# Reading a Greasy Groove with Charged Edges: A Nanobody against FlbD

How does a binder hold a surface that is mostly oil, yet edged with charge? That is the problem posed by this site on the flagellar protein FlbD from Bacillota. A helix offers isoleucines, a valine and a proline, which want greasy partners. Beside it runs a strand whose backbone can form hydrogen bonds and whose two glutamates carry negative charge. An arginine and a lysine add positive charge nearby.

The structures and the binding outcomes below all come from a structure prediction model; nothing here is measured.

Target, FlbD: MITVHRLNGEEFLINPHLIEIIEAAPDTTISLVTGRKLIVKTPVPDIIAQIIEYRRLIGNRNFSEYEGTNKV

Starting binder, a nanobody: QVQLVESGGGLVQAGGSLRLSCAVSGRTDNLLVAGWFRQAPGKEREFVAGIETHSGTTYVADSAKGRFTISRDNAKNSVYLQMDSLKPEDTALYYCAAGKALRMGGIYEESLYNYWGQGTQVTVSS

A model of the two together, with the target as the first chain:
């Protein structure tokens, strides 16, 4: 999970696997694969840094770990 | 607000190499992707290679894998395309592009790129 802040300052957690597109400026827009768009005040570099850290924590594991797949 | 200037194109024999350069100037702090596209006469412009500016992750089209390498020099605000083992099929006008949108898992779509250079011609003779 990564942390962003809405324009009003509310904290919001996003599953990075749901993120499709990140757009910079004037505010950060996050487009989800579900079709939802989120406008946040969190700077893009902070979002990318969290995604990179998330990839490090799970990047040595395959994507199926998030699908609830038991070991094969 | 962002200017892209390509250089390094030219005429080369098949099997040869070229290095394309793209100088990026202006307001570069919001750029999330940079890449190279090419357009051969009578064809649609196609993705060649791209780089995510913050992570350094690179993407190379299947037609160019193992032959082309994209890199970025932050100190010079420049993006490079090293092209090796060139084929006549690589003949095209090569465009540098940069954008303020990043797609997770791939950056091949032209719609991600807001700024475009004028292109540099690469001609590969047999």
């Amino acid at each position: 999970m990564i942390t962003v802040h809405r324009l009003n300052g509310e904290e919001f957690l996003i599953n990075p696997h749901l993120i499709e597109i990140i757009e910079a400026a004037p505010d950060t827009t996050i487009s989800l694969v579900t079709g939802r768009k989120l406008i946040v005040k969190t700077p893009v570099p902070d979002i990318i840094a969290q995604i990179i850290e998330y990839r490090r924590l799970i990047g040595n594991r395959n994507f199926s770990e998030y699908e609830g797949t038991n070991k094969v | 607000q962002v200017q892209l200037v390509e250089s390094g194109g030219g005429l080369v024999q098949a099997g040869g190499s070229l290095r394309l350069s793209c100088a990026v100037s202006g307001r570069t702090d919001n750029l999330l992707v940079a890449g190279w596209f090419r357009q051969a006469p009578g064809k649609e412009r196609e993705f060649v290679a791209g780089i995510e500016t913050h992570s350094g992750t690179t993407y190379v089209a299947d037609s160019a894998k193992g032959r082309f390498t994209i890199s970025r020099d932050n100190a010079k605000n420049s993006v490079y395309l090293q092209m090796d083992s060139l084929k006549p099929e690589d003949t095209a006008l090569y465009y540098c592009a940069a954008g303020k949108a990043l797609r997770m898992g791939g950056i091949y779509e032209e719609s991600l790129y807001n700024y475009w250079g004028q292109g540099t011609q690469v001609t590969v003779s047999s």

Residues are numbered sequentially along each chain, not by an antibody scheme. In the starting model, the binder's first loop (CDR1) sets Asn30 and Leu32 against the target, and its second (CDR2) uses His54 and Ser55. In the third (CDR3), Lys100, Leu102 and Met104 form backbone hydrogen bonds with target Ala24, Ile22 and Glu20, while Arg103 makes a salt bridge with Glu20. Each variant changes the parent sequence, the best design so far.

## 1. His54Tyr

Is the His54Tyr variant predicted to bind the target more strongly?

Prediction: Yes, it appears to bind more strongly, and the change joins the parent sequence. In CDR2, His54 lies against target Pro45 and Ile48. Tyr54 rests on Val44 and Pro45 instead, in a slightly different pose. A likely reason is that tyrosine's larger aromatic ring suits this greasy patch better than the more polar histidine.

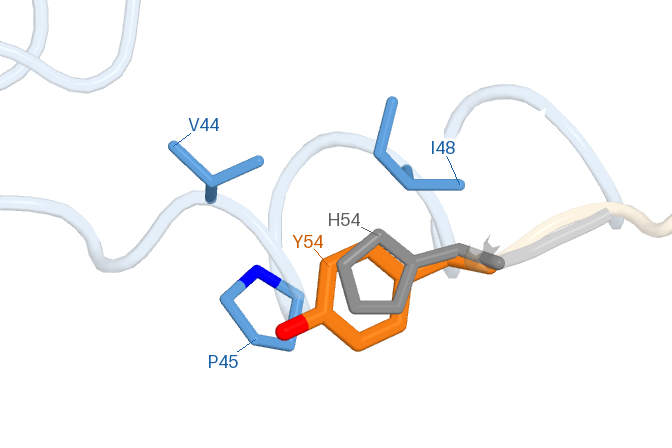
Close-up of His54Tyr, with the old side chain in gray, the new one in orange, and target residues Val44, Pro45 and Ile48 in blue. Dashes in these pictures mark polar contacts in a single prediction; the text goes by what most predictions agree on, which may be fewer bonds.

## 2. Leu102Ile

Would the Leu102Ile variant hurt the binder's grip on the target?

Prediction: No, binding should hold steady, so the parent sequence stays as it is. Residue 102 is in CDR3, and its backbone hydrogen bond with target Ile22 survives. Leu32 loses its contact with Ile22, and Tyr54 its contact with Val44, without a clear predicted cost. Perhaps that is because isoleucine is as greasy as leucine and similar in size.

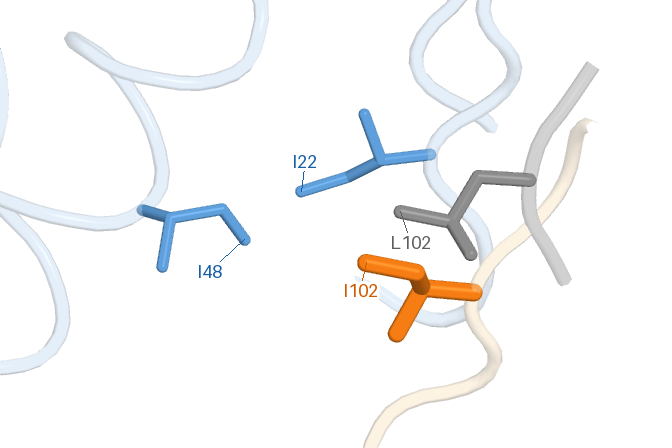
Close-up of Leu102Ile with target residues Ile22 and Ile48.

## 3. Thr57Arg and Ala101Arg

Does pairing Thr57Arg with Ala101Arg leave the binder's affinity intact?

Prediction: No, affinity actually increases, and both changes are carried forward. In CDR3, Ala101 only grazes Ile21, Ile22 and Glu23 of the target; Arg101 lies against Glu23 and forms a salt bridge with it. In CDR2, Thr57 has no steady contact, and Arg57 ends up near the target's Arg55, a like charge. The pose shifts too: Met104 gains Ile51 while Tyr54 loses Val44. Opposite charges meeting at Glu23 probably help, but the pair cannot show how much each arginine contributes.

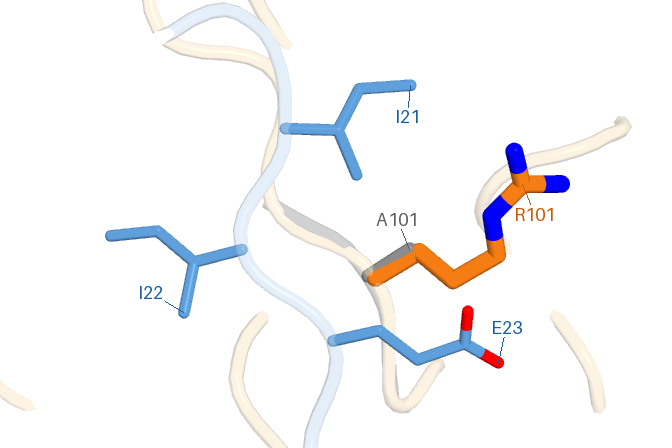
Close-up of Ala101Arg, the old binder laid onto the new pose, with target residues Ile21, Ile22 and Glu23.

## 4. Thr58Lys and Arg101Ile

Will the target be bound less tightly after Thr58Lys and Arg101Ile?

Prediction: Yes, less tightly, and neither change is kept. Ile101 still touches target Glu23 but, having no charge, cannot keep the salt bridge. That loss may explain the result. Lys58, in CDR2, finds no steady partner, just like the threonine before it, though its effect is not isolated here.

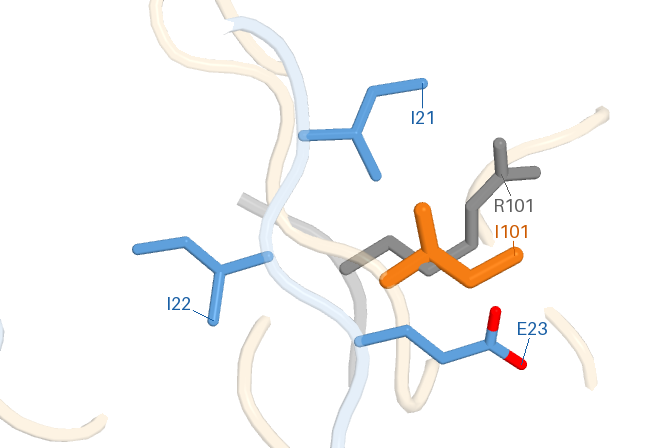
Close-up of Arg101Ile with target residues Ile21, Ile22 and Glu23.

## 5. Leu102Ile, in the newer parent sequence

Is the Leu102Ile variant predicted to bind the target more strongly now that the parent sequence carries Arg57 and Arg101?

Prediction: No, it appears to bind more weakly, and Leu102 stays. The backbone hydrogen bond with target Ile22 remains, and Ile102 even adds side-chain contact there. Meanwhile Leu32 loses Glu23 and Met104 loses Ile51. The same change looked neutral earlier, so its effect seems to depend on the surroundings; here the neighbors' losses may outweigh the local gain.

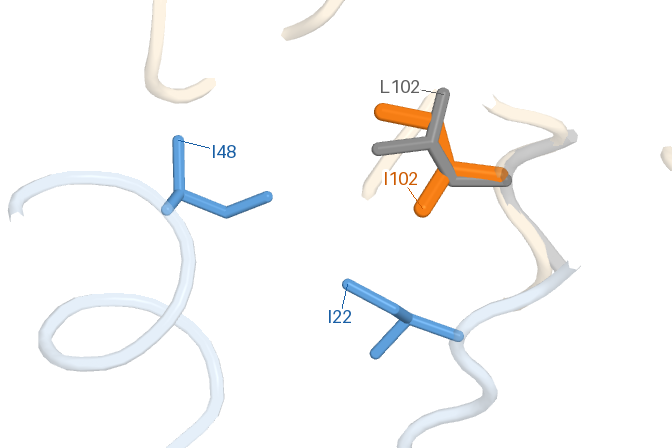
Close-up of Leu102Ile in the newer parent sequence, with target residues Ile22 and Ile48.

## 6. Asn30Tyr and Arg103Tyr

Would the Asn30Tyr and Arg103Tyr variant hurt the binder's grip on the target?

Prediction: Yes, it would weaken binding by a large margin, and the parent sequence is unchanged. Before, Asn30 in CDR1 rests on target Ala24, while Arg103 in CDR3 pairs with Glu20 and lies against Ile21. Afterwards the model cannot place the binder reliably, so no new contacts can be read. Tyrosine has no positive charge to offer Glu20, a plausible cause, though two changes are in play.

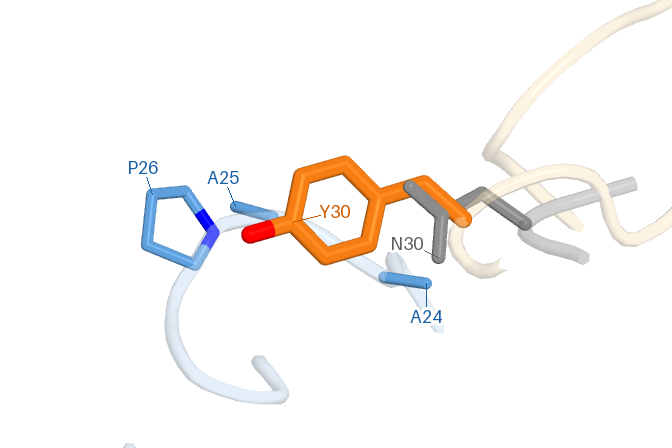
Close-up of Asn30Tyr with target residues Ala24, Ala25 and Pro26.

## 7. Lys100Ser and Arg103Leu

Does pairing Lys100Ser with Arg103Leu leave the binder's affinity intact?

Prediction: No, affinity drops sharply, and both changes are dropped. Lys100 meets target Ala24 through its backbone, while Arg103 again supplies the salt bridge with Glu20. The variant has no dependable pose. Leucine, like tyrosine, is uncharged, so losing the partner for Glu20 is again a reasonable suspect, but Lys100Ser could share the blame.

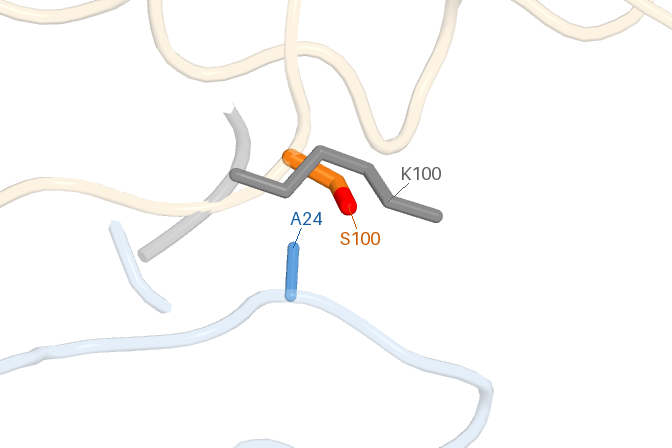
Close-up of Lys100Ser with target residue Ala24.

## 8. Ala34Phe and Thr58Lys

Will the target be bound less tightly after Ala34Phe and Thr58Lys?

Prediction: No, more tightly, and both changes enter the parent sequence. Yet neither gains a firm contact: Phe34, in CDR1, has none, and Lys58 merely grazes the target's Lys71. As the pose shifts, Tyr54 regains Val44, while Asn30 loses Ala24 and Arg101 loses its salt bridge with Glu23. The contacts do not really explain the gain, and the pair leaves its source open. They do suggest that the salt bridge at Glu23 is not indispensable.

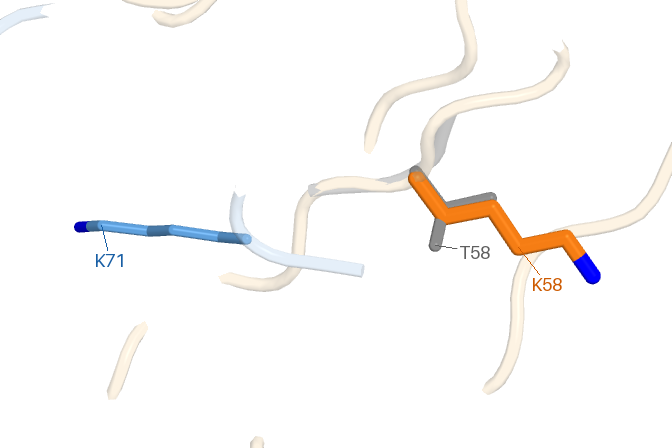
Close-up of Thr58Lys, the old binder laid onto the new pose, with target residue Lys71.

## 9. Tyr59His and Leu102Gly

Is the Tyr59His and Leu102Gly variant predicted to bind the target more strongly?

Prediction: No, it appears to bind far more weakly, and the parent sequence stands. Tyr59, in CDR2, only brushes target Thr69 and Lys71; Leu102 holds its backbone hydrogen bond with Ile22. With both changed, the model finds no trustworthy arrangement. Glycine lacks a greasy side chain and is more flexible, which may unsettle CDR3, though Tyr59His is not ruled out.

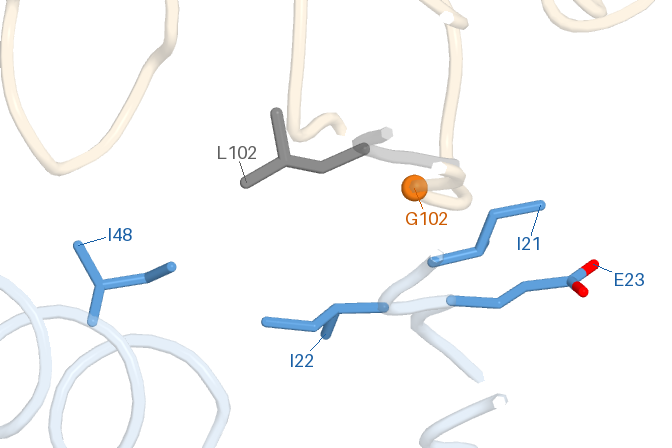
Close-up of Leu102Gly, the variant laid onto the earlier design's pose, with target residues Ile21, Ile22, Glu23 and Ile48.

## 10. Leu102Glu

Would the Leu102Glu variant hurt the binder's grip on the target?

Prediction: Yes, it would weaken binding greatly, and Leu102 remains. This change is made alone, so the predicted loss belongs to it. The backbone hydrogen bond with target Ile22 can no longer be read, because the pose is unreliable. A negative charge is probably a poor guest among isoleucines.

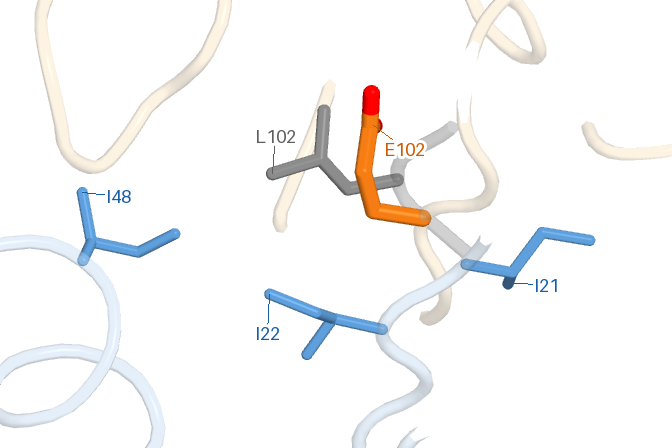
Close-up of Leu102Glu, the variant laid onto the earlier design's pose, with target residues Ile21, Ile22 and Ile48.

## 11. Asn30Tyr and Tyr54Ser

Does pairing Asn30Tyr with Tyr54Ser leave the binder's affinity intact?

Prediction: No, affinity drops, and neither change is kept. Asn30 touches only target Ala25, whereas Tyr30 reaches Ala24, Ala25 and Pro26. At the other position, Tyr54 covers Val44, Pro45 and Ile48, while Ser54 just skims the last two. Leu102 gains Ile48, but Ser55 loses Ile52. Serine is small and polar, so the greasy patch has probably lost more than Tyr30 returns.

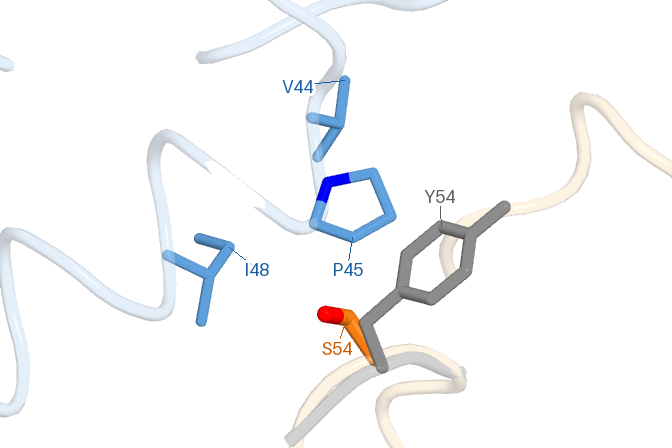
Close-up of Tyr54Ser with target residues Val44, Pro45 and Ile48.

## 12. Arg101Tyr and Leu102Val

Will the target be bound less tightly after Arg101Tyr and Leu102Val?

Prediction: Yes, much less tightly, and the parent sequence is kept. Locally, this is surprising. Tyr101 still touches target Ile21 and Glu23 and adds a hydrogen bond to Glu23; Val102 keeps its backbone bond with Ile22 and adds side-chain contact. But Leu32 loses Ile22 and Met104 loses Ile51. Valine is smaller than leucine, which may disturb the neighbors, but the contacts hardly account for so large a drop.

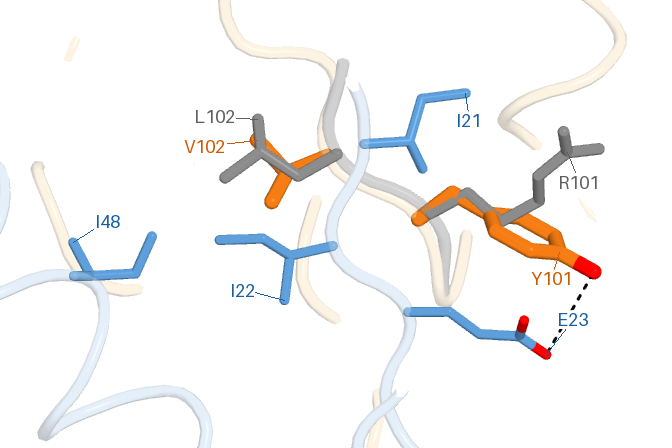
Close-up of Leu102Val and Arg101Tyr with target residues Ile21, Ile22, Glu23 and Ile48.

## 13. Leu32Ala and Leu102Ile

Is the Leu32Ala and Leu102Ile variant predicted to bind the target more strongly?

Prediction: No, it appears to bind far more weakly, and both leucines stay. Leu32, in CDR1, touches target Ile22, Glu23, Ala24 and Val44; with alanine there, no pose can be trusted. Leu102Ile alone never costs this much in the earlier variants, so the loss of greasy bulk at position 32 is a likely contributor.

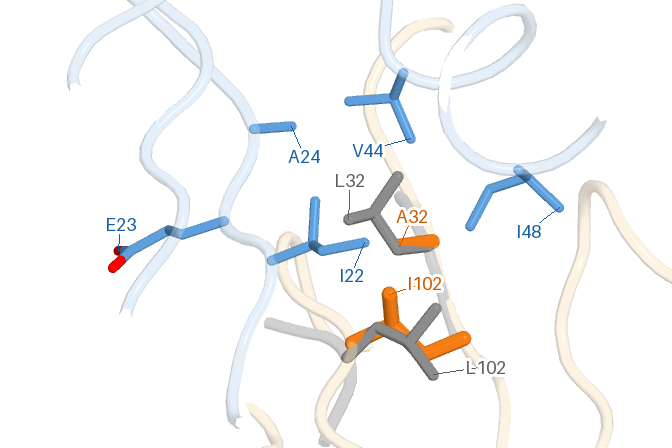
Close-up of Leu102Ile and Leu32Ala, the variant laid onto the earlier design's pose, with target residues Ile22, Glu23, Ala24, Val44 and Ile48.

## 14. Leu102Ala and Gly105Val

Would the Leu102Ala and Gly105Val variant hurt the binder's grip on the target?

Prediction: Yes, it would weaken binding by a large margin, and neither change is adopted. Ala102 keeps the backbone hydrogen bond with target Ile22, and residue 105, also in CDR3, has no steady contact before or after. The listed contacts therefore do not explain the fall. Leucine's lost bulk may matter, but so may the new side chain at 105.

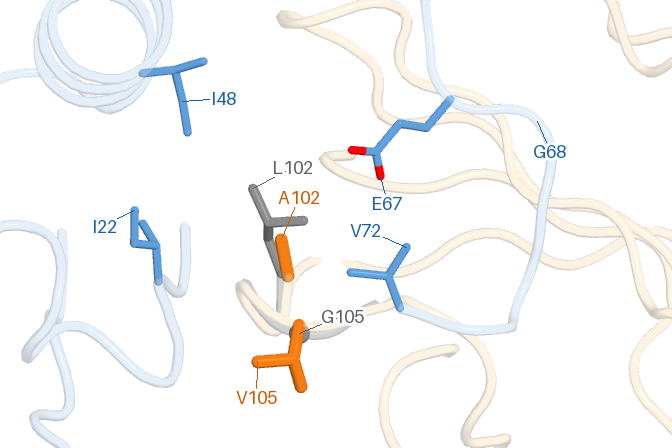
Close-up of Leu102Ala and Gly105Val with target residues Ile22, Ile48, Glu67, Gly68 and Val72.

## 15. Leu32Phe and Gly105Thr

Does pairing Leu32Phe with Gly105Thr leave the binder's affinity intact?

Prediction: No, affinity drops steeply, and the parent sequence holds. Phe32 keeps target Ala24 and Val44 but loses Ile22 and Glu23. Arg101 recovers its salt bridge with Glu23 and Leu102 gains Ile48, yet Tyr54 loses Val44 and Lys100 loses its backbone bond with Ala24. Phenylalanine is greasy but bulkier, so it may fit poorly here; Thr105, which touches nothing steadily, may also contribute.

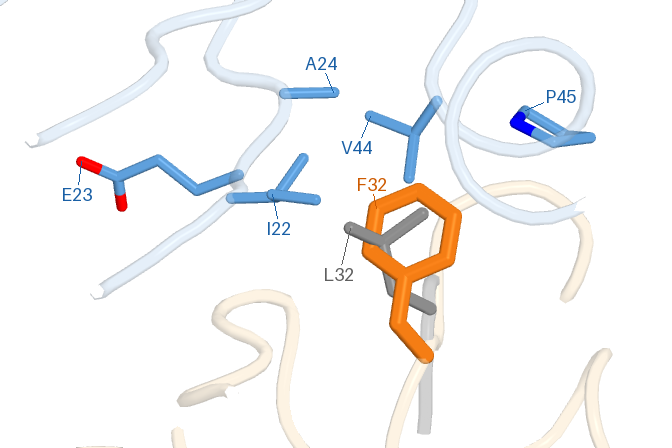
Close-up of Leu32Phe with target residues Ile22, Glu23, Ala24, Val44 and Pro45.

## 16. Arg57Ser and Met104Phe

Will the target be bound less tightly after Arg57Ser and Met104Phe?

Prediction: Yes, less tightly, and both changes are set aside. Arg57 sits near target Arg55, but also hydrogen-bonds to Asn70 and lies against Val72; Ser57 has no steady contact. Met104 touches Ile19, Glu20 and Ile51 and shares a backbone hydrogen bond with Glu20. Phe104 contacts Ile22, Ile51 and Arg55 but loses that bond. Serine is probably too short to replace arginine's contacts, though the two effects cannot be separated.

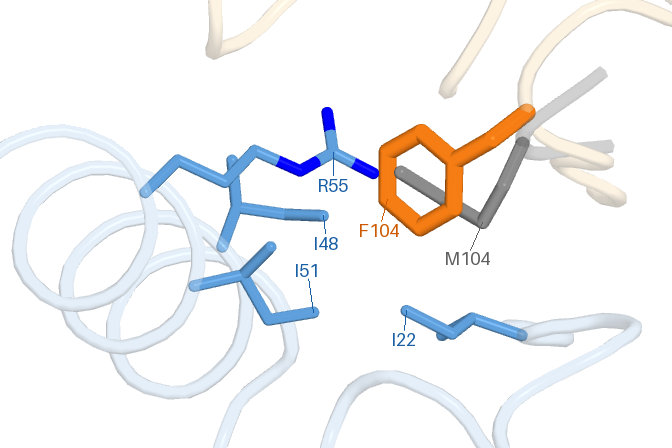
Close-up of Met104Phe, the old binder laid onto the new pose, with target residues Ile22, Ile48, Ile51 and Arg55.

## What this target wants from a binder

The best design is the parent sequence left by the eighth variant, with Phe34, Tyr54, Arg57, Lys58 and Arg101. It is predicted to bind far more strongly than the start, with moderate confidence in its interface.

Final binder: QVQLVESGGGLVQAGGSLRLSCAVSGRTDNLLVFGWFRQAPGKEREFVAGIETYSGRKYVADSAKGRFTISRDNAKNSVYLQMDSLKPEDTALYYCAAGKRLRMGGIYEESLYNYWGQGTQVTVSS

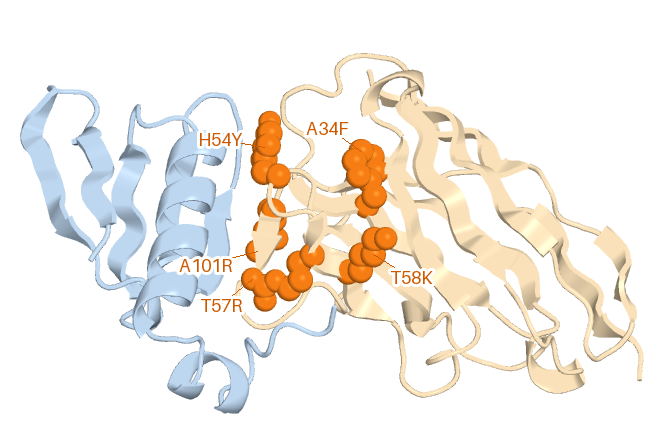
The whole final complex, with the target in pale blue, the binder in pale orange, and side chains that differ from the start as orange spheres.

What do the predictions favor? First, greasy side chains of the right size. Tyrosine at 54 beats histidine on its own, and serine there appears in a weaker pair. Leucine at 32 looks well suited, since alanine and phenylalanine both appear in pairs that fall far. Leucine at 102 is the best supported: isoleucine is at best neutral, glutamate alone is very costly, and glycine, alanine and valine all appear in badly weakened pairs.

Second, positive charge facing the glutamates. Arg103 pairs with Glu20, and both variants that replace it with an uncharged residue collapse, though each carries a second change. Arg101 sits well beside Glu23, even without a lasting salt bridge. Arg57 arrived with it in an improved pair and later finds Asn70 and Val72.

Third, an undisturbed CDR3 backbone, whose hydrogen bonds run along the target strand from Lys100, Leu102 and Met104. Those bonds are not enough alone, as Ala102 and Val102 show. Gly105 is best left as it is, since both pairs that replace it lose heavily.

Phe34 and Lys58 are worth keeping together, but the reason for their benefit remains unclear.